Interviewer: The target is a putative GNAT family N-acyltransferase from Burkholderiaceae: MEWHCCEFEHLSSVDLYAILRARNAVLVVEDAHTHLDIDGKDADALHIFARVRDGNTVEIAAYARLLPGDDIDPEVVIDKVLTSEACRDDDTLERLIERALTAAHAAWPDVAVRTHVPAPRHAFYKRFGFRKAYGPYLEQGTPFIGLIRPVDRSAGALRNLLSRVASAPHASDTDTRTDSRVHNRLPTDTGVNR

The starting nanobody, numbered sequentially, is: EVQLVESGGGLVQAGGSLRLSCAASGFIYRILEADWYRQAPGKQRVVVASITLGGNIYYSNSVKGRFTISRDNAKNTVYLQMNSLKPEDTAVYYCAAWVQLSKREANEYWGQGTQVTVSS

Co-folded model of the target and the binder:
């Protein structure tokens, strides 16, 4: 299993195809959620992924997308979060979120992080320092919430949050499949999918 | 070009101590996370300790209280102090790190491994 954080233009065509195939298989098909997954935002994003080689085939064990903020919503967005079925009973999701957060802080220092998740996932993300910022709202009958992780202005505060993650029970593999974002409070596309 | 180089392995008697080092070479921004793994003969590779940039630490139950992970960010080096060594600690020890290469890119790298042998 090999972990990467890449800009879009540095993804090989093989890695890009594997990422998009994994997003389609998990976020659209497995989650049974019809949406435009390839949404035109990938070119401006950082792509966090773990890949597994099997001969000439590349499989994605874990993936998350980091989107930069804009003038209206300044937070970095974590979305398109997924793990492969083989990696849902281990610490892969916890490692993915930790690595996404460290990459986000490295690329955009002093910027808060935002994500949108099904309401049952709140406790998991709270362990990473996310707080509920808005919601609940319904997405195809599923209650979702918006979460924000505040800017950590000191190394001690980040250390304490990551210490809580490192001591946490193994993360549940539930709810990665319902992670599409739909607006219910904002008229613009300010949301994030998982 | 980026390499992790492990050192400090060897033969030691039970109850003894060893200090492993893992130094990143090449042009890097910094180490974001580092892990020590071990692989005993005929067994799967398992994590024994982890440390993040902020200094958050994890130990497996088999080494907790005996092993200490630490880092020196100025030297891009991670350490594993192994005390009260047991024959069961005999393995190849591997360093792995999540390394920031630029403001916006990172990769995971692995060292070649260093042998630790604890005689009874």

Designer: All structures and binding effects here are computed predictions, not measurements.

Interviewer: The first candidate is T52F/K103F. The binder's Thr52, in CDR2, rests on target Leu162, and its Lys103, in CDR3, on target Ala107. Does this raise, lower or preserve binding?

Designer: It lowers predicted binding sharply. No reliable pose emerges, so contacts cannot show which phenylalanine is responsible.

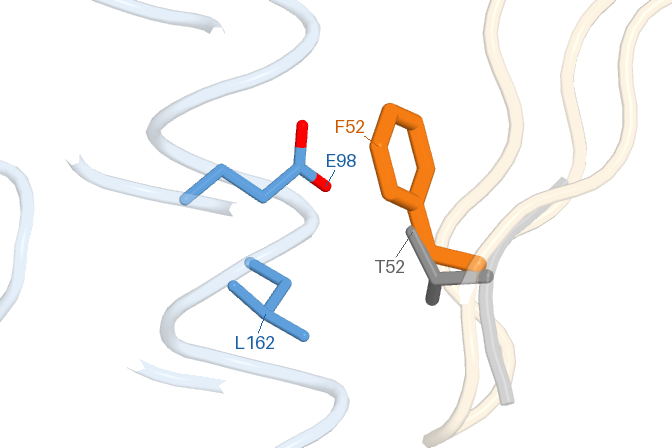
T52F overlaid on the parent pose near target Glu98 and Leu162, with the old side chain gray, the new one orange and target residues blue. The close-ups each come from a single predicted structure, whose polar contacts are dashed; some don't hold up in repeat predictions, and the text doesn't count them.

Interviewer: In G54Q/W98Q, CDR2's Gly54 has no steady contact, while CDR3's Trp98 lies against target Trp3, His4, Cys5 and Arg99. Beneficial, detrimental or neutral?

Designer: Strongly detrimental in the prediction, with no dependable pose. Losing aromatic packing is a plausible cause, though the glycine mutation could contribute.

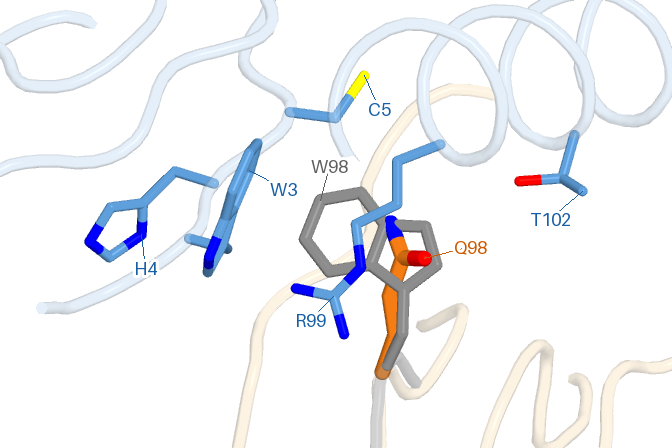
W98Q overlaid on the parent pose, with target Trp3, His4, Cys5 and Arg99.

Interviewer: In Y58R/A106H, CDR2's Tyr58 grazes target Ala166, and CDR3's Ala106 forms a backbone hydrogen bond with target Cys5. Your verdict?

Designer: Favourable; predicted binding goes up, and this becomes the parent sequence. Binder His106 keeps the backbone bond and packs against target Cys5 and Ala103, while binder Arg58 just reaches target Glu98. The pose shifts, costing binder Glu105 its hydrogen bonds but removing its like-charge contact with target Glu7. Better packing and charge matching may both help.

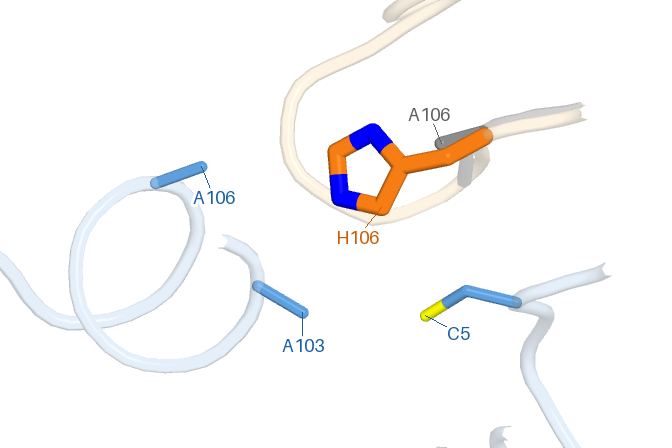
Binder mutation A106H beside target Cys5, Ala103 and Ala106.

Interviewer: R104I replaces a CDR3 arginine lying against target Glu7 and Leu46. Does it raise, lower or preserve binding?

Designer: It lowers modelled binding greatly, leaving no trustworthy pose. Isoleucine is shorter and branches near the backbone, so it may cover this patch poorly.

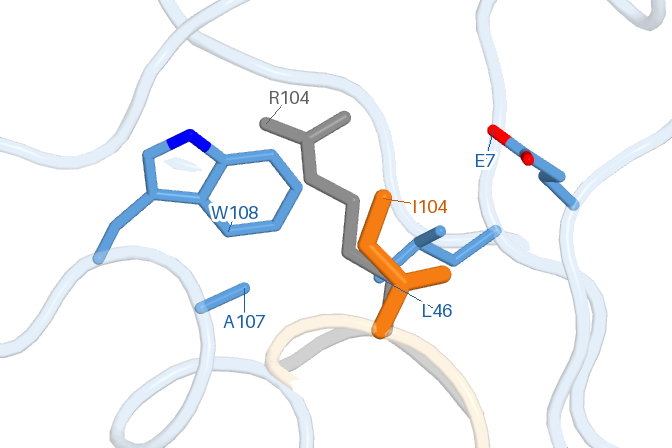
R104I with target Glu7, Leu46, Ala107 and Trp108.

Interviewer: E33I removes a CDR1 glutamate that forms a salt bridge with target Arg99 but sits near target Glu98. Which label fits: beneficial, detrimental or neutral?

Designer: Beneficial, as predicted, and it joins the parent sequence. Ile33 packs against both helix residues, probably using their hydrocarbon stems while avoiding charge repulsion. Target Arg99 gains a salt bridge with binder Asp35 and loses one with binder Glu108. The binder's Thr52 now touches target Glu98, and its Arg58 pairs with target Asp91.

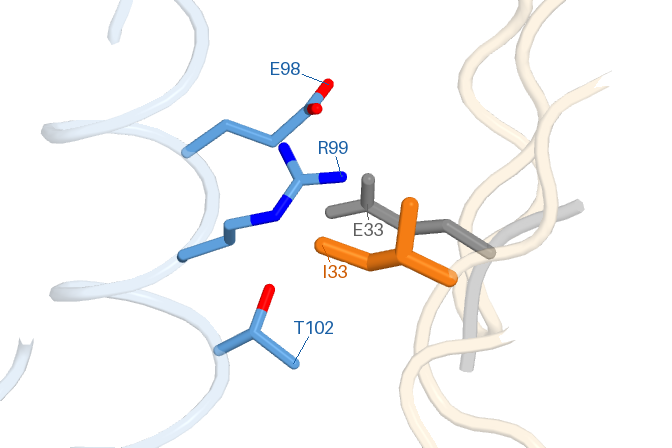
E33I beside target Glu98, Arg99 and Thr102.

Interviewer: I33Y puts tyrosine where that isoleucine meets target Glu98 and Arg99. What is your verdict?

Designer: Unfavourable; computed binding goes far down, with no convincing pose. The large ring is probably hard to accommodate against the helix.

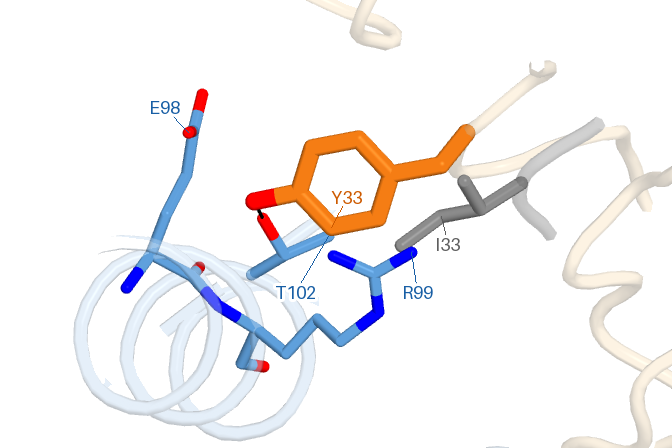
I33Y beside target Glu98, Arg99 and Thr102.

Interviewer: Before R58N, binder Arg58 forms salt bridges with target Asp91, Glu94 and Glu98, though target Arg95 and Arg99 are close. Is binding raised, lowered or preserved?

Designer: Lowered, in the prediction. Asn58 makes no lasting contact, suggesting that arginine's reach into the acidic patch outweighs the nearby repulsion.

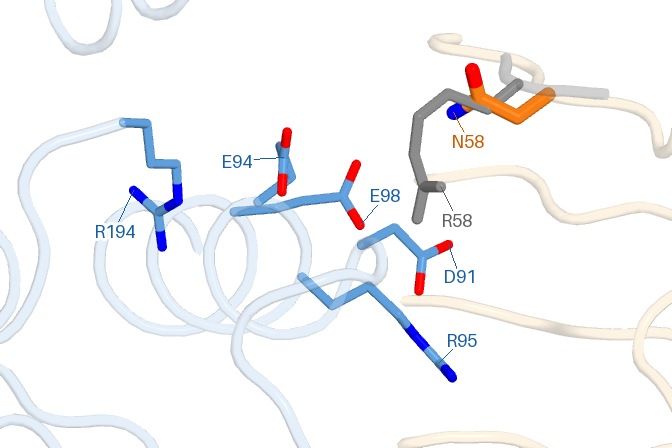
R58N with target Asp91, Glu94, Arg95 and Glu98.

Interviewer: R104V/E108L changes CDR3, where Arg104 touches target Glu7 and Leu46. Binder Glu108 touches target Glu2 and hydrogen-bonds to the backbone of target Trp3. Beneficial, detrimental or neutral?

Designer: Highly detrimental to predicted binding. Val104 loses steady contact, and Leu108 only brushes target Trp3 and His4. The pose moves, breaking binder Asp35's salt bridge with target Arg95. Valine may share isoleucine's difficulty at 104, but its effect isn't isolated.

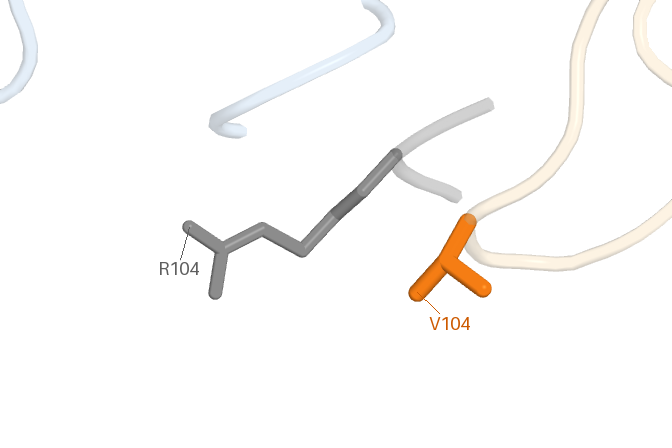
R104V, with the parent binder overlaid on the new pose.

Interviewer: In I33F/H106L, binder Ile33 starts against target Glu98 and Arg99, and binder His106 against target Cys5 and Ala103. Your verdict?

Designer: Unfavourable; expected binding goes down. In a shifted pose, Phe33 adds target Thr102 and Leu162. Leu106 touches target Ala103 and Ala106 but lacks the backbone bond to Cys5, and binder Asp35 and Tyr37 release target Arg95. The extra packing apparently cannot replace those polar bonds.

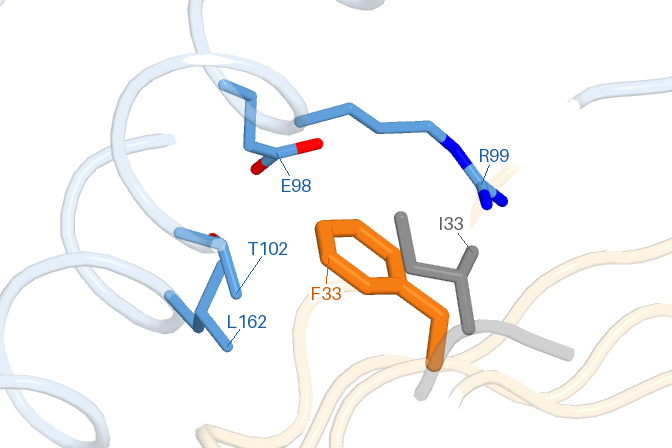
I33F with target Glu98, Arg99, Thr102 and Leu162.

Interviewer: I33E/K103R replaces that same isoleucine, plus binder Lys103, which skims target Ala106 and Ala107. Does it raise, lower or preserve binding?

Designer: It lowers computed binding. Arg103 hydrogen-bonds to target Ala107's backbone. Glu33 regains its salt bridge with target Arg99 but again faces Glu98, and the pose shifts, undoing the neighbouring gains from E33I. That reversal is the likelier cause.

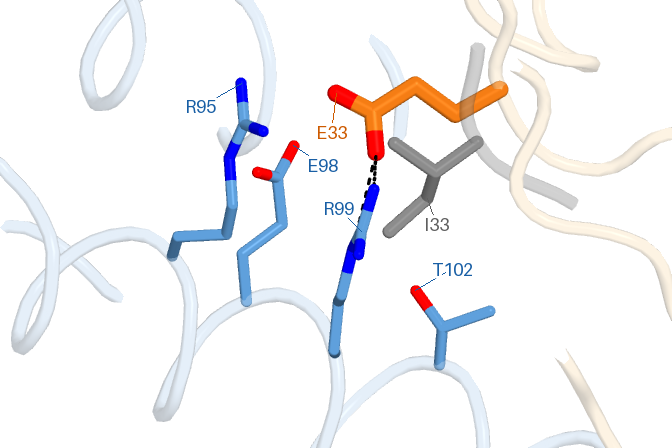
I33E with target Arg95, Glu98, Arg99 and Thr102.

Interviewer: I33V/E108A trims binder Ile33, against target Glu98 and Arg99, and binder Glu108, against target Glu2 and Trp3. Beneficial, detrimental or neutral?

Designer: Severely detrimental, by prediction, and no pose is reliable. Both smaller side chains may sacrifice packing, but there are no contacts to confirm that.

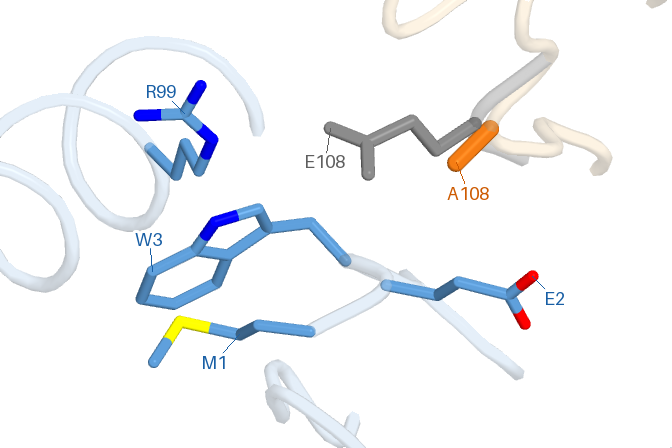
E108A overlaid on the parent pose, with target Met1, Glu2, Trp3 and Arg99.

Interviewer: D35N neutralises a CDR1 aspartate that forms salt bridges with target Arg95 and Arg99. What verdict would you give?

Designer: Unfavourable; modelled binding drops steeply. Asn35 scarcely reaches Arg99, the pose shifts, and binder Arg58 loses its bridge to target Asp91. Since asparagine is nearly the same size, the charge probably matters most.

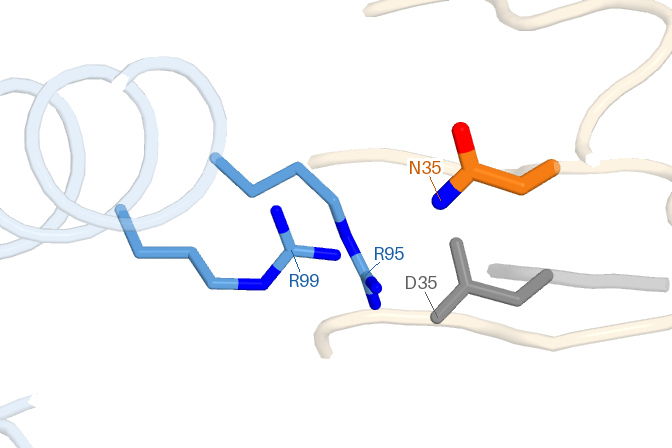
D35N beside target Arg95 and Arg99.

Interviewer: In W98F/R104F, binder Trp98 touches target Trp3, His4, Cys5, Arg99 and Thr102, and hydrogen-bonds to Trp3's backbone. Binder Arg104 rests on target Glu7 and Leu46. Is binding raised, lowered or preserved?

Designer: Raised, in the prediction, so both mutations enter the parent sequence. Phe98 keeps only the packing with target Trp3, His4 and Arg99. Phe104 retains arginine's partners and adds target Ala107 and Trp108. Its flat ring may suit this largely hydrophobic patch, though neither mutation is tested alone.

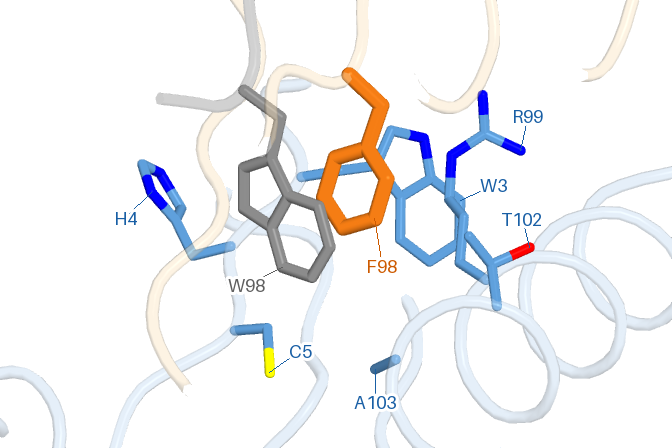
W98F with target Trp3, His4, Cys5, Arg99 and Thr102.

Interviewer: Before H106M/E108M, binder His106 and Glu108 make backbone hydrogen bonds with target Cys5 and Trp3, respectively. Beneficial, detrimental or neutral?

Designer: Neutral for predicted binding, so the parent sequence stays. Both backbone bonds survive, which may explain the tolerance. The pose shifts, with Met108 adding target Glu2 and binder Tyr37 losing its hydrogen bond to target Arg95.

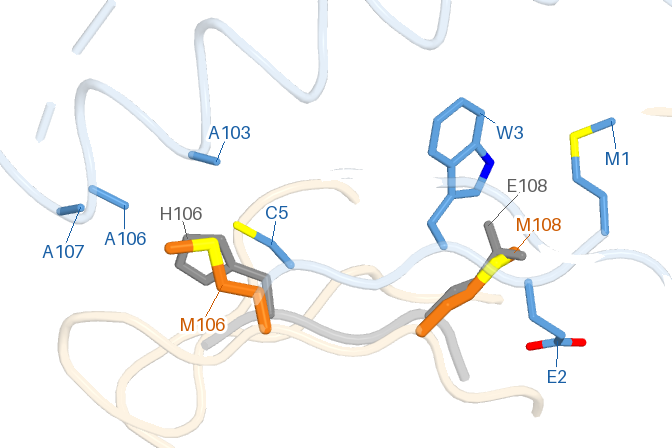
H106M/E108M with target Glu2, Trp3, Cys5 and Ala103.

Interviewer: In N107T/E108D, CDR3's Asn107 hydrogen-bonds to target His4, and its neighbour Glu108 to target Trp3. Your verdict?

Designer: Neutral; expected binding is about flat, and the parent sequence stands. Despite a shifted pose, Thr107 and Asp108 keep those bonds, with Asp108 also touching target Glu2. These similar polar residues seem to do the same job.

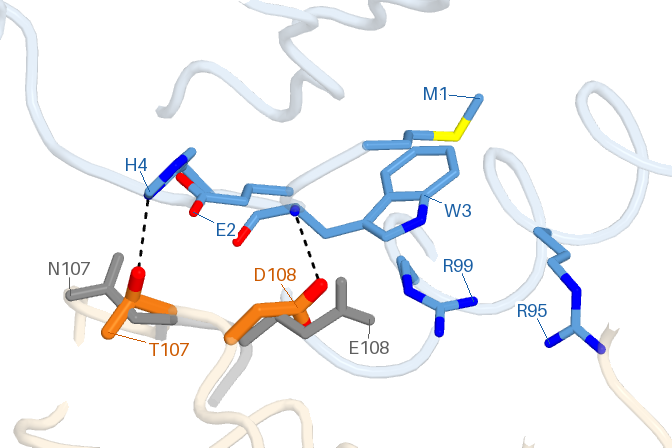
N107T/E108D with target Glu2, Trp3 and His4.

Interviewer: Which candidate is best overall?

Designer: The one carrying E33I/Y58R/W98F/R104F/A106H, predicted to bind far better than the start, with a confidently modelled interface: EVQLVESGGGLVQAGGSLRLSCAASGFIYRILIADWYRQAPGKQRVVVASITLGGNIRYSNSVKGRFTISRDNAKNTVYLQMNSLKPEDTAVYYCAAFVQLSKFEHNEYWGQGTQVTVSS

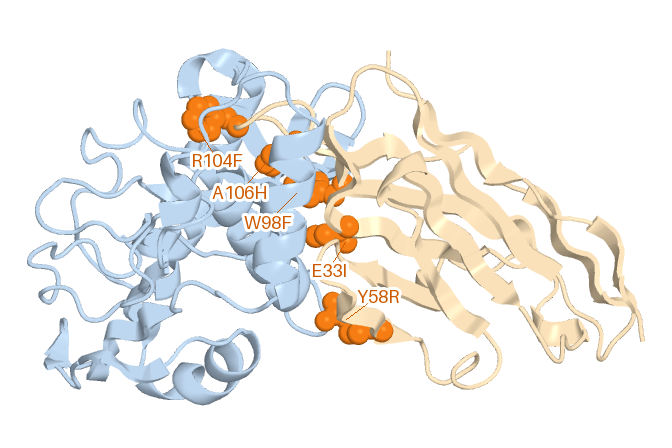
The final complex, with the target pale blue, the binder pale orange and side chains differing from the start as orange spheres.

Interviewer: What does this target want from a binder?

Designer: Along the target's strand from Trp3 to Cys5, the predictions favour backbone pairing through binder positions 106 and 108, where some side-chain variation is tolerated, and a hydrogen-bonding residue at 107. They also favour aromatic packing from binder 98 and 104, with phenylalanine at both in the best combination.

Against the target's helix, they favour isoleucine at binder 33, a negative charge at 35 facing the target's arginines, and arginine at 58 facing its acidic residues. They argue against glutamate or tyrosine at 33, neutralising 35, short branched side chains at 104, and combinations that disrupt the backbone pairing.